# Mutating a minibinder against lipoprotein LpqN

The site on lipoprotein LpqN from Psychromicrobium posed a mixed chemical problem. Strand edges offered backbone hydrogen bonds, phenylalanines offered greasy surface, and nearby arginines needed water or polar partners. An 89-residue minibinder had to accommodate them together.

Nothing here was measured: every structure and outcome is a prediction.

Target sequence, possibly a single domain: MTVSRFPSAQFPGFPSVSVEVPEGWLPRAVQDTLAAWVRPEESGEFASNLVLSITRLATPRSLAEATESIEQATSQLNEVELFDSVDVTLNGQDWHVHEYVFVHPQVGTLIQVMAVASIQSGEFTDTVQLTGSISPANQERDVDAVRDIIRSAEVTVYSA

Starting binder: MRPAYKITVKLTDELKEKLKEEVGIDDLEDAYIQFIIFRDEDIYLYPFQIYNGGEPIELDEEQYQLAFYLVMSVDGPDGEAEIEELDEQ

Predicted starting complex, target first:
């Protein structure tokens, strides 16, 4: 009997994403995300945050295809206004970053900065998303902070 | 019927230490992690449970999320595993 390992080529680990967060940002566990960082607010108001999500897909998907799908979803948001959309290479990884504002039905107006990468992990395609959410009250402080956190992102991909 | 896999991963001392330090899970003398890996349409899902002494341990939501990322990421410890393909019932 051959000893198997996990992770392995058949079941690779998820890409690891590390970021540098500024003072005042704390890691948190957030439902349906792999990782999150939050800038706590004393008043109980909406706290600026950045979340990491990874979706493992059975079929190949290029960054352009992942971007098209995500931008189509963004266009459906209530009263959305797109500010910027750009492809960048950050620390050796290609990302698509788009920024927009929309009206969330429960929270109100939110600014989002979303970075998307499409990563081949063995036979799988892993769509990696870093999504920053900021209320307009904190935009002067936290939009640039989120951009800097995303710019610091380093991705490690499973290698057998 | 969609294929599913059960993966049982024996905890190394290294992984036990990381679970203690990073998640706050202690006293893992005789422990395994068990994943059920299955495909929902095009997306793969990896629900898991940790067993100690043959019994599942209870994880709150924070512990579950931290443990999941620790075990699943490429930076996490790896371990000896047993892989079983499951049939649907």
């Amino acid at each position: 009997m051959t000893v198997s390992r996990f992770p392995s080529a058949q079941f690779p680990g998820f890409p690891s994403v590390s970021v540098e967060v500024p003072e005042g940002w704390l890691p948190r566990a957030v439902q349906d995300t792999l990782a999150a960082w939050v800038r706590p607010e004393e008043s109980g108001e909406f706290a600026s945050n950045l979340v990491l999500s990874i979706t493992r897909l059975a079929t190949p998907r290029s960054l352009a295809e992942a971007t098209e799908s995500i931008e189509q979803a963004t266009s459906q948001l209530n009263e959305v206004e797109l500010f910027d959309s750009v492809d960048v290479t950050l620390n050796g990884q290609d990302w698509h970053v788009h920024e927009y504002v929309f009206v969330h039905p429960q929270v109100g107006t939110l600014i989002q900065v979303m970075a998307v990468a499409s990563i081949q992990s063995g036979e799988f395609t892993d769509t990696v998303q870093l999504t920053g959410s900021i209320s307009p009250a904190n935009q002067e402080r936290d939009v640039d902070a989120v951009r800097d956190i995303i710019r610091s992102a380093e991705v490690t991909v499973y290698s057998a | 019927m969609r294929p599913a896999y059960k993966i049982t991963v024996k905890l190394t001392d290294e992984l036990k230490e990381k679970l203690k330090e990073e998640v706050g899970i202690d006293d893992l003398e005789d422990a395994y992690i068990q994943f059920i890996i299955f495909r929902d349409e095009d997306i793969y899902l990896y629900p898991f449970q940790i067993y100690n002494g043959g019994e599942p341990i209870e994880l709150d939501e924070e512990q579950y999320q931290l443990a999941f990322y620790l075990v699943m990421s490429v930076d996490g410890p790896d371990g000896e595993a047993e892989i079983e393909e499951l049939d649907e019932q």

Each mutant was made from, and compared with, the incumbent, the best design up to that point. Residues belong to the binder unless labelled as the target's.

## E61→R, S73→Q and A81→Y

With E61→R, S73→Q and A81→Y, the modelled interaction became much weaker, and the starting design stayed. Helical E61 had touched target Q31, while loop residue S73 barely reached the target. In strand 4, A81 had paired with target S4 and rested against target R5. Tyrosine may have crowded that pairing, but no reliable pose emerged to check.

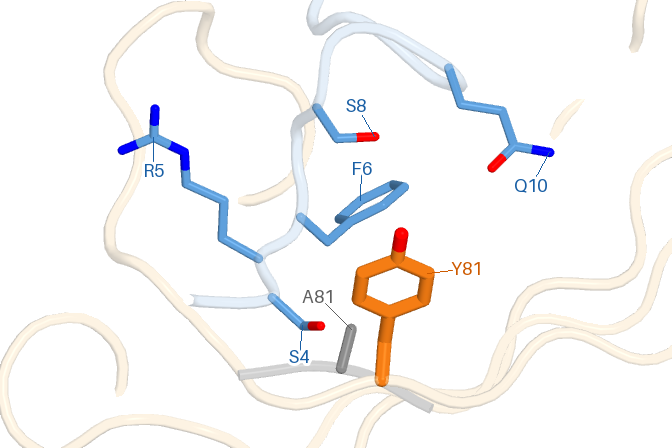
A81→Y near target S4, R5 and F6, with the old side chain gray, the new one orange and target residues blue. Each close-up shows one of several predicted models, with close polar atoms joined by dashes; the text goes by what most predictions agree on, which may be fewer bonds.

## I43→N, D78→E and G79→A

Combining I43→N, D78→E and G79→A greatly weakened the modelled interaction and left the placement uncertain. I43 had packed against target T55, D78 had formed a salt bridge with target R5, and G79 had paired with the backbone of target F6. Both strand junctions were altered, so no single cause could be assigned.

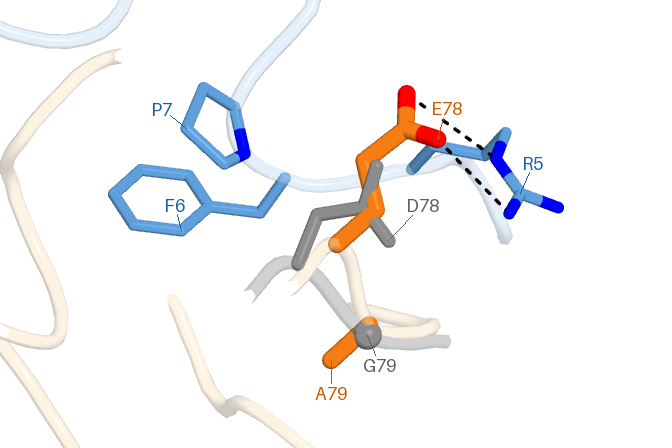
D78→E and G79→A beside target R5, F6 and P7.

## Y44→W

Y44→W alone made the modelled interaction weaker. In strand 3, tryptophan kept tyrosine's backbone bond to target R56 and its packing on target R56 and F124, but lost target L57 and A58. Nearby D42 also lost its hydrogen bonds to target T59, suggesting that the larger ring displaced the adjoining loop.

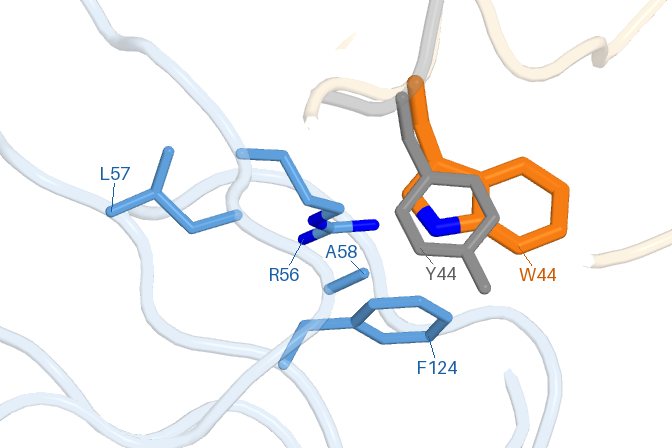
Y44→W among target R56, L57, A58 and F124.

## Y44→G and Q65→W

The Y44→G, Q65→W mutant had a far weaker modelled interaction, with no dependable pose. Glycine removed the ring that had covered target R56 and F124, and generally destabilizes strands. Tryptophan added bulk in helix 2, where Q65 had only grazed the target loop from A29 to T33. Either could have been responsible.

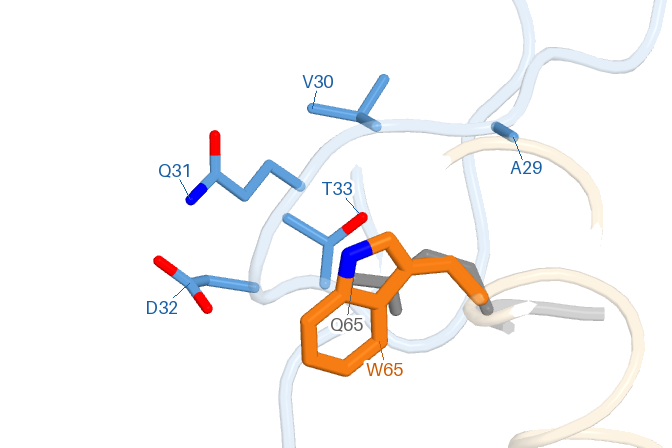
Q65→W beside the target loop from A29 to T33.

## D42→N, F68→R and A81→E

After D42→N, F68→R and A81→E, the modelled interaction was much weaker and the binder could not be placed reliably. D42 had hydrogen-bonded to target A58 and T59, and A81 had lain against target R5. F68 had packed on target F14 and L34, a greasy patch that plausibly suited a charged arginine poorly.

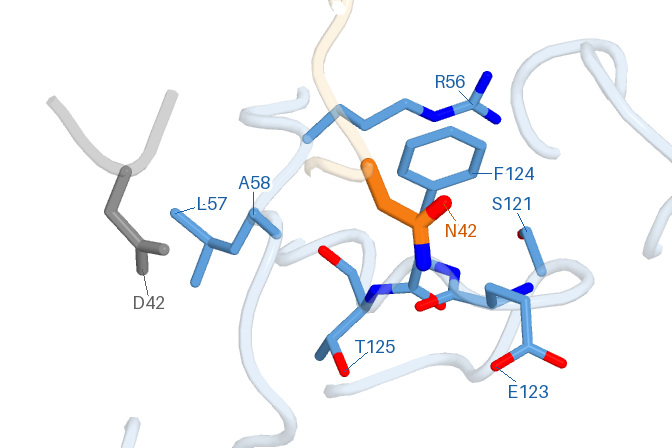
D42→N laid onto the earlier design's pose, near target L57, A58 and F124.

## I43→A, E62→S and M72→Q

Together, I43→A, E62→S and M72→Q weakened the modelled interaction. The shorter A43 and S62 barely reached target T55 and A29, respectively. In helix 2, Q72 still touched target F14 but lost methionine's backbone bond to it and its packing on target F6. Reduced nonpolar contact was a possible cause, though D42 also released target T59.

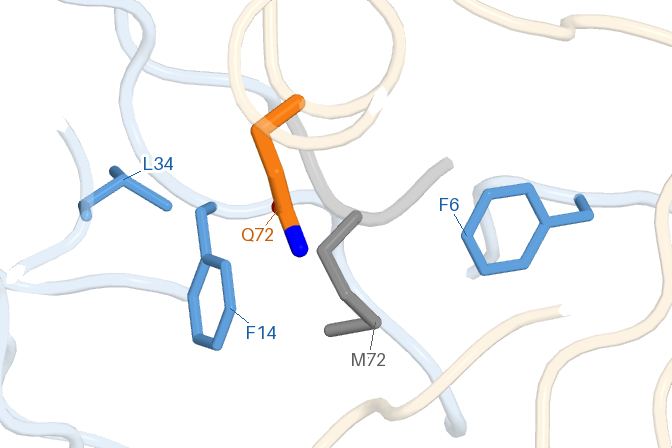
M72→Q near target F6, F14 and L34.

## Y69→N

Y69→N strengthened the modelled interaction, and this mutant became the incumbent. Tyrosine in helix 2 had packed on target L34 and L52 and hydrogen-bonded to the backbone of target V17. Asparagine bonded to the backbone of target L34 instead, while I37 gained contact with target F6. A compact amide apparently fitted this spot better than a long aromatic.

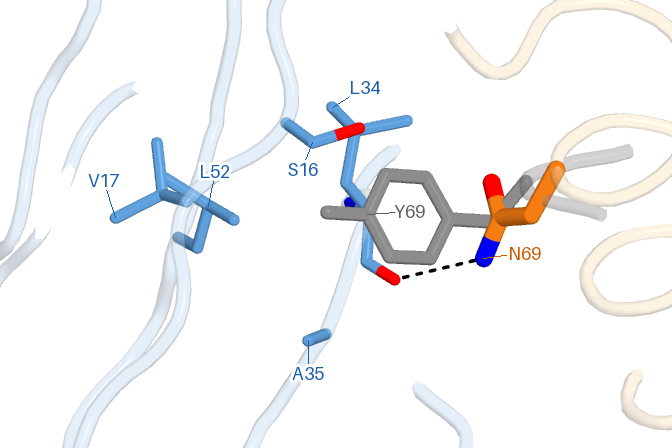
Y69→N near target V17, L34 and L52.

## Y46→E, I83→V and E84→G

The mutant carrying Y46→E, I83→V and E84→G showed a far weaker modelled interaction and no trustworthy pose. Y46, in strand 3, had packed on target F14 and R56 and hydrogen-bonded to the latter. Glutamate could complement the arginine but could hardly replace the ring. In strand 4, I83 had touched target S4 and F11, whereas E84 had no lasting contact.

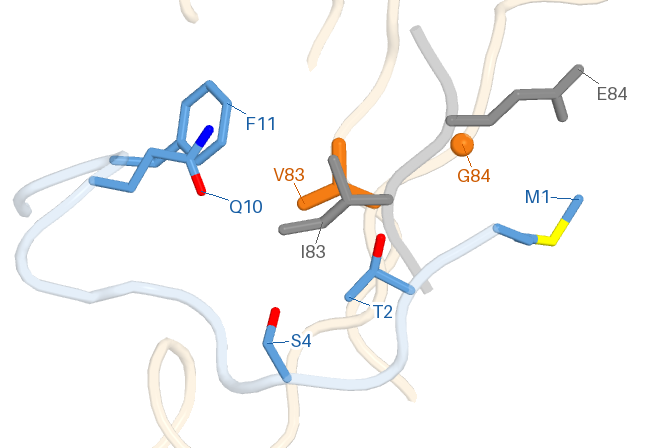
I83→V and E84→G laid onto the earlier design's pose, near target T2, S4 and F11.

## Y5→F, E62→D and D78→H

Y5→F, E62→D and D78→H left the modelled interaction much weaker. F5 and D62 kept their predecessors' contacts with target F11 and A29. H78 rested on target P7, giving up the salt bridge to target R5. That lost charge pair was the likeliest explanation, although I37 and Y46 also came away from target F6 and F14.

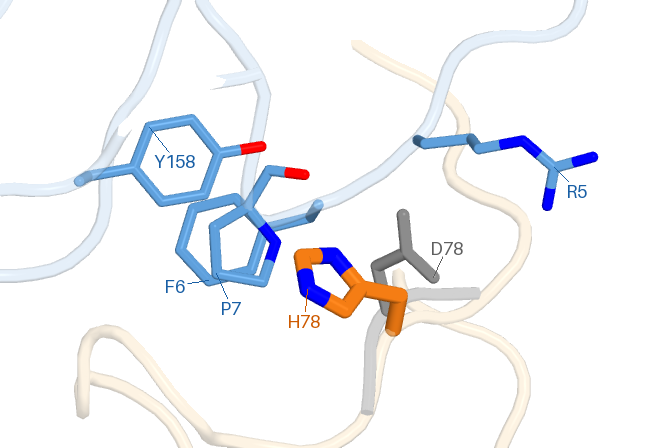
D78→H near target R5, F6 and P7.

## I37→V, P47→T and V74→P

With I37→V, P47→T and V74→P, the modelled interaction grew stronger, and all three were carried forward. V37 gave up isoleucine's contacts with target F6 and F11, and strand position 47 made no lasting contact before or after. P74 retained valine's packing on target T156 to Y158 and added target F14 to S16. Proline may have stiffened its loop in a useful shape, though it was not tested alone.

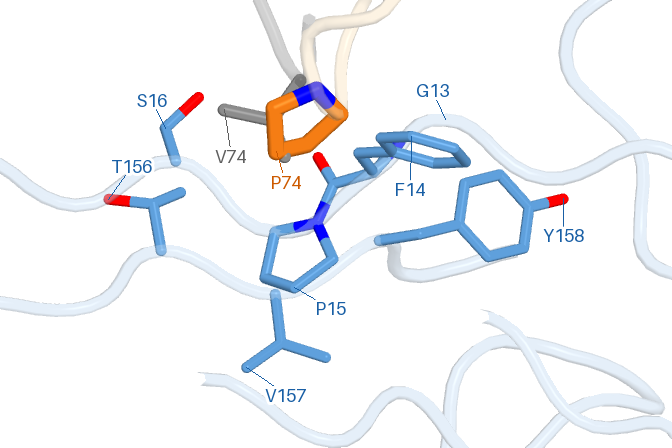
V74→P beside target G13 to S16 and T156 to Y158.

## E29→S, F35→L and Y44→I

A stronger modelled interaction followed E29→S, F35→L and Y44→I, giving a new incumbent. Loop position 29 stayed off the interface, and L35 still packed on target F6. I44 preserved tyrosine's backbone bond to target R56 and packing on target R56, A58 and F124, so a ring was dispensable there. Q65 gained a bond to the backbone of target D32, but the contacts did not single out a cause.

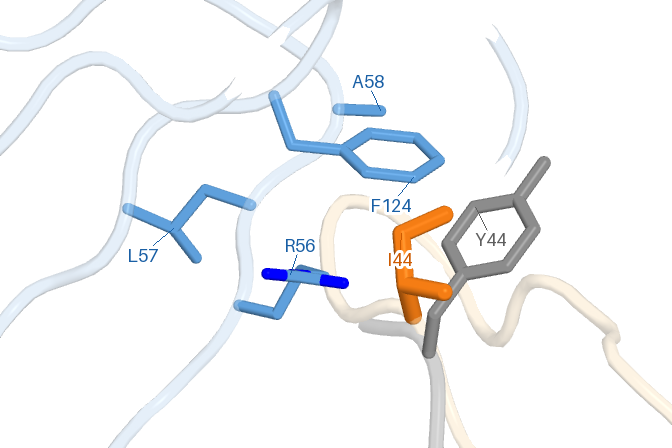
Y44→I among target R56, L57, A58 and F124.

## E61→Q, A81→L and I83→V

Under E61→Q, A81→L and I83→V, the modelled interaction got weaker. Q61 settled against target Q31, while V83 kept target F11 but lost target S4. L81 extended its packing to target S4 and F6, yet I7, V9 and L35 all lost target F6. Leucine may have nudged that ring away from its other partners.

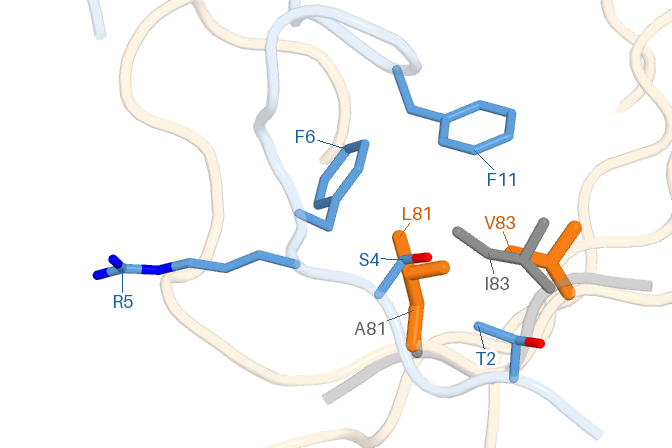
A81→L and I83→V near target S4, R5, F6 and F11.

## F68→Y

F68→Y sharply weakened the modelled interaction. The ring moved from target F14 to target L34, Q65 lost its hold on target Q31 and D32, and Y46 stopped packing on target R56. The added hydroxyl was probably difficult to accommodate in this nonpolar patch.

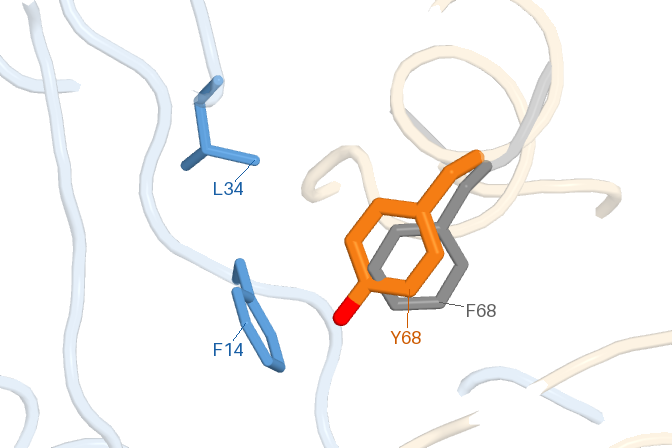
F68→Y beside target F14 and L34.

## D27→G and R39→Q

D27→G with R39→Q made the modelled interaction stronger, and both were kept. Loop position 27 had no lasting target contact in either form, and Q39 in strand 2 only brushed target A58, where arginine had packed. Elsewhere, R2 gained a salt bridge to target E123 and packing on target F124, and A81 reached target F6. Any benefit therefore seemed indirect.

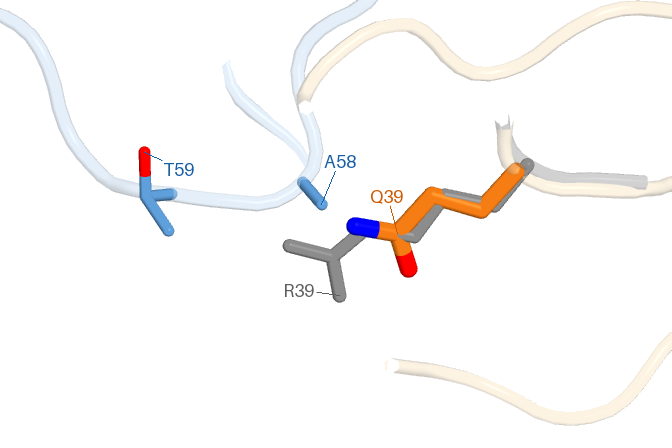
R39→Q near target A58 and T59.

## N69→D, D78→Y and G79→Y

N69→D, D78→Y and G79→Y produced a much weaker modelled interaction without a credible pose, so the incumbent stood. N69 had bonded to the backbone of target T33 and L34, and aspartate lacks its side-chain hydrogen-bond donor. The tyrosines removed the charge facing target R5 and added bulk where D78 and G79 had paired with target F6.

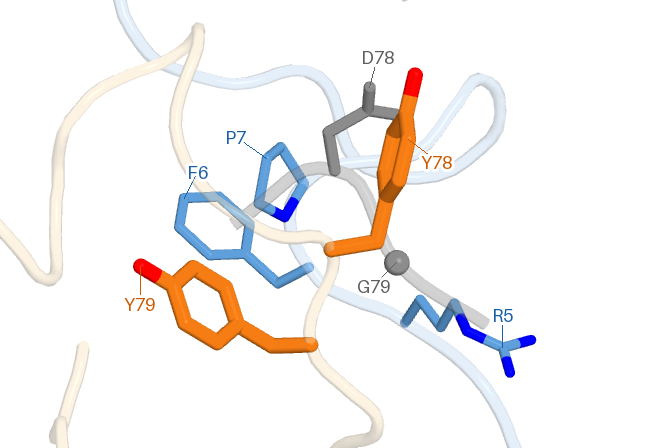
D78→Y and G79→Y beside target R5, F6 and P7.

## What LpqN wants from a binder

The best design carried D27→G, E29→S, F35→L, I37→V, R39→Q, Y44→I, P47→T, Y69→N and V74→P. Its modelled interaction was far stronger than the starting design's, with a confidently predicted interface.

Final binder: MRPAYKITVKLTDELKEKLKEEVGIDGLSDAYIQLIVFQDEDIILYTFQIYNGGEPIELDEEQYQLAFNLVMSPDGPDGEAEIEELDEQ

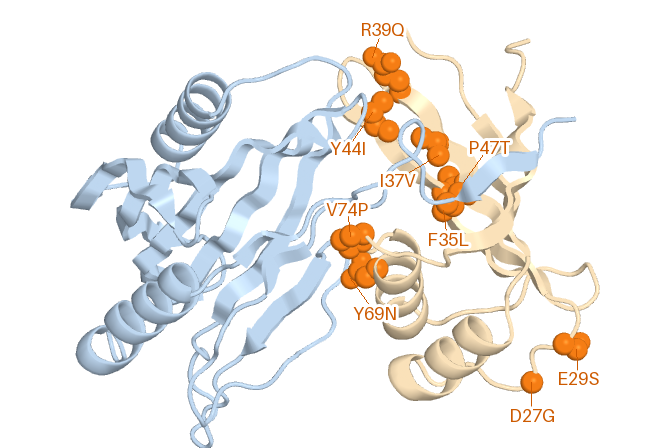
The final complex, with the target pale blue, the binder pale orange and side chains that differ from the start as orange spheres.

The predictions favored backbone pairing along two target edges: binder positions 78 to 83 against target T2 to F6, and positions 42 to 44 against target R56 to A58. They favored nonpolar cover for the target's phenylalanines, with I7, V9 and L35 on target F6, Y5 and I83 on target F11, and Y46, F68 and M72 on target F14. Polar anchors came from D78 at target R5, D42 at target T59 and R2 at target E123.

Single mutations gave the clearest predicted preferences: a small amide at 69, no hydroxyl on the ring at 68, and no tryptophan at 44. Evidence from combined mutations was more tentative. It favored isoleucine at 44, proline at 74 and aspartate at 78, and argued against enlarging G79 or A81 along the paired strand.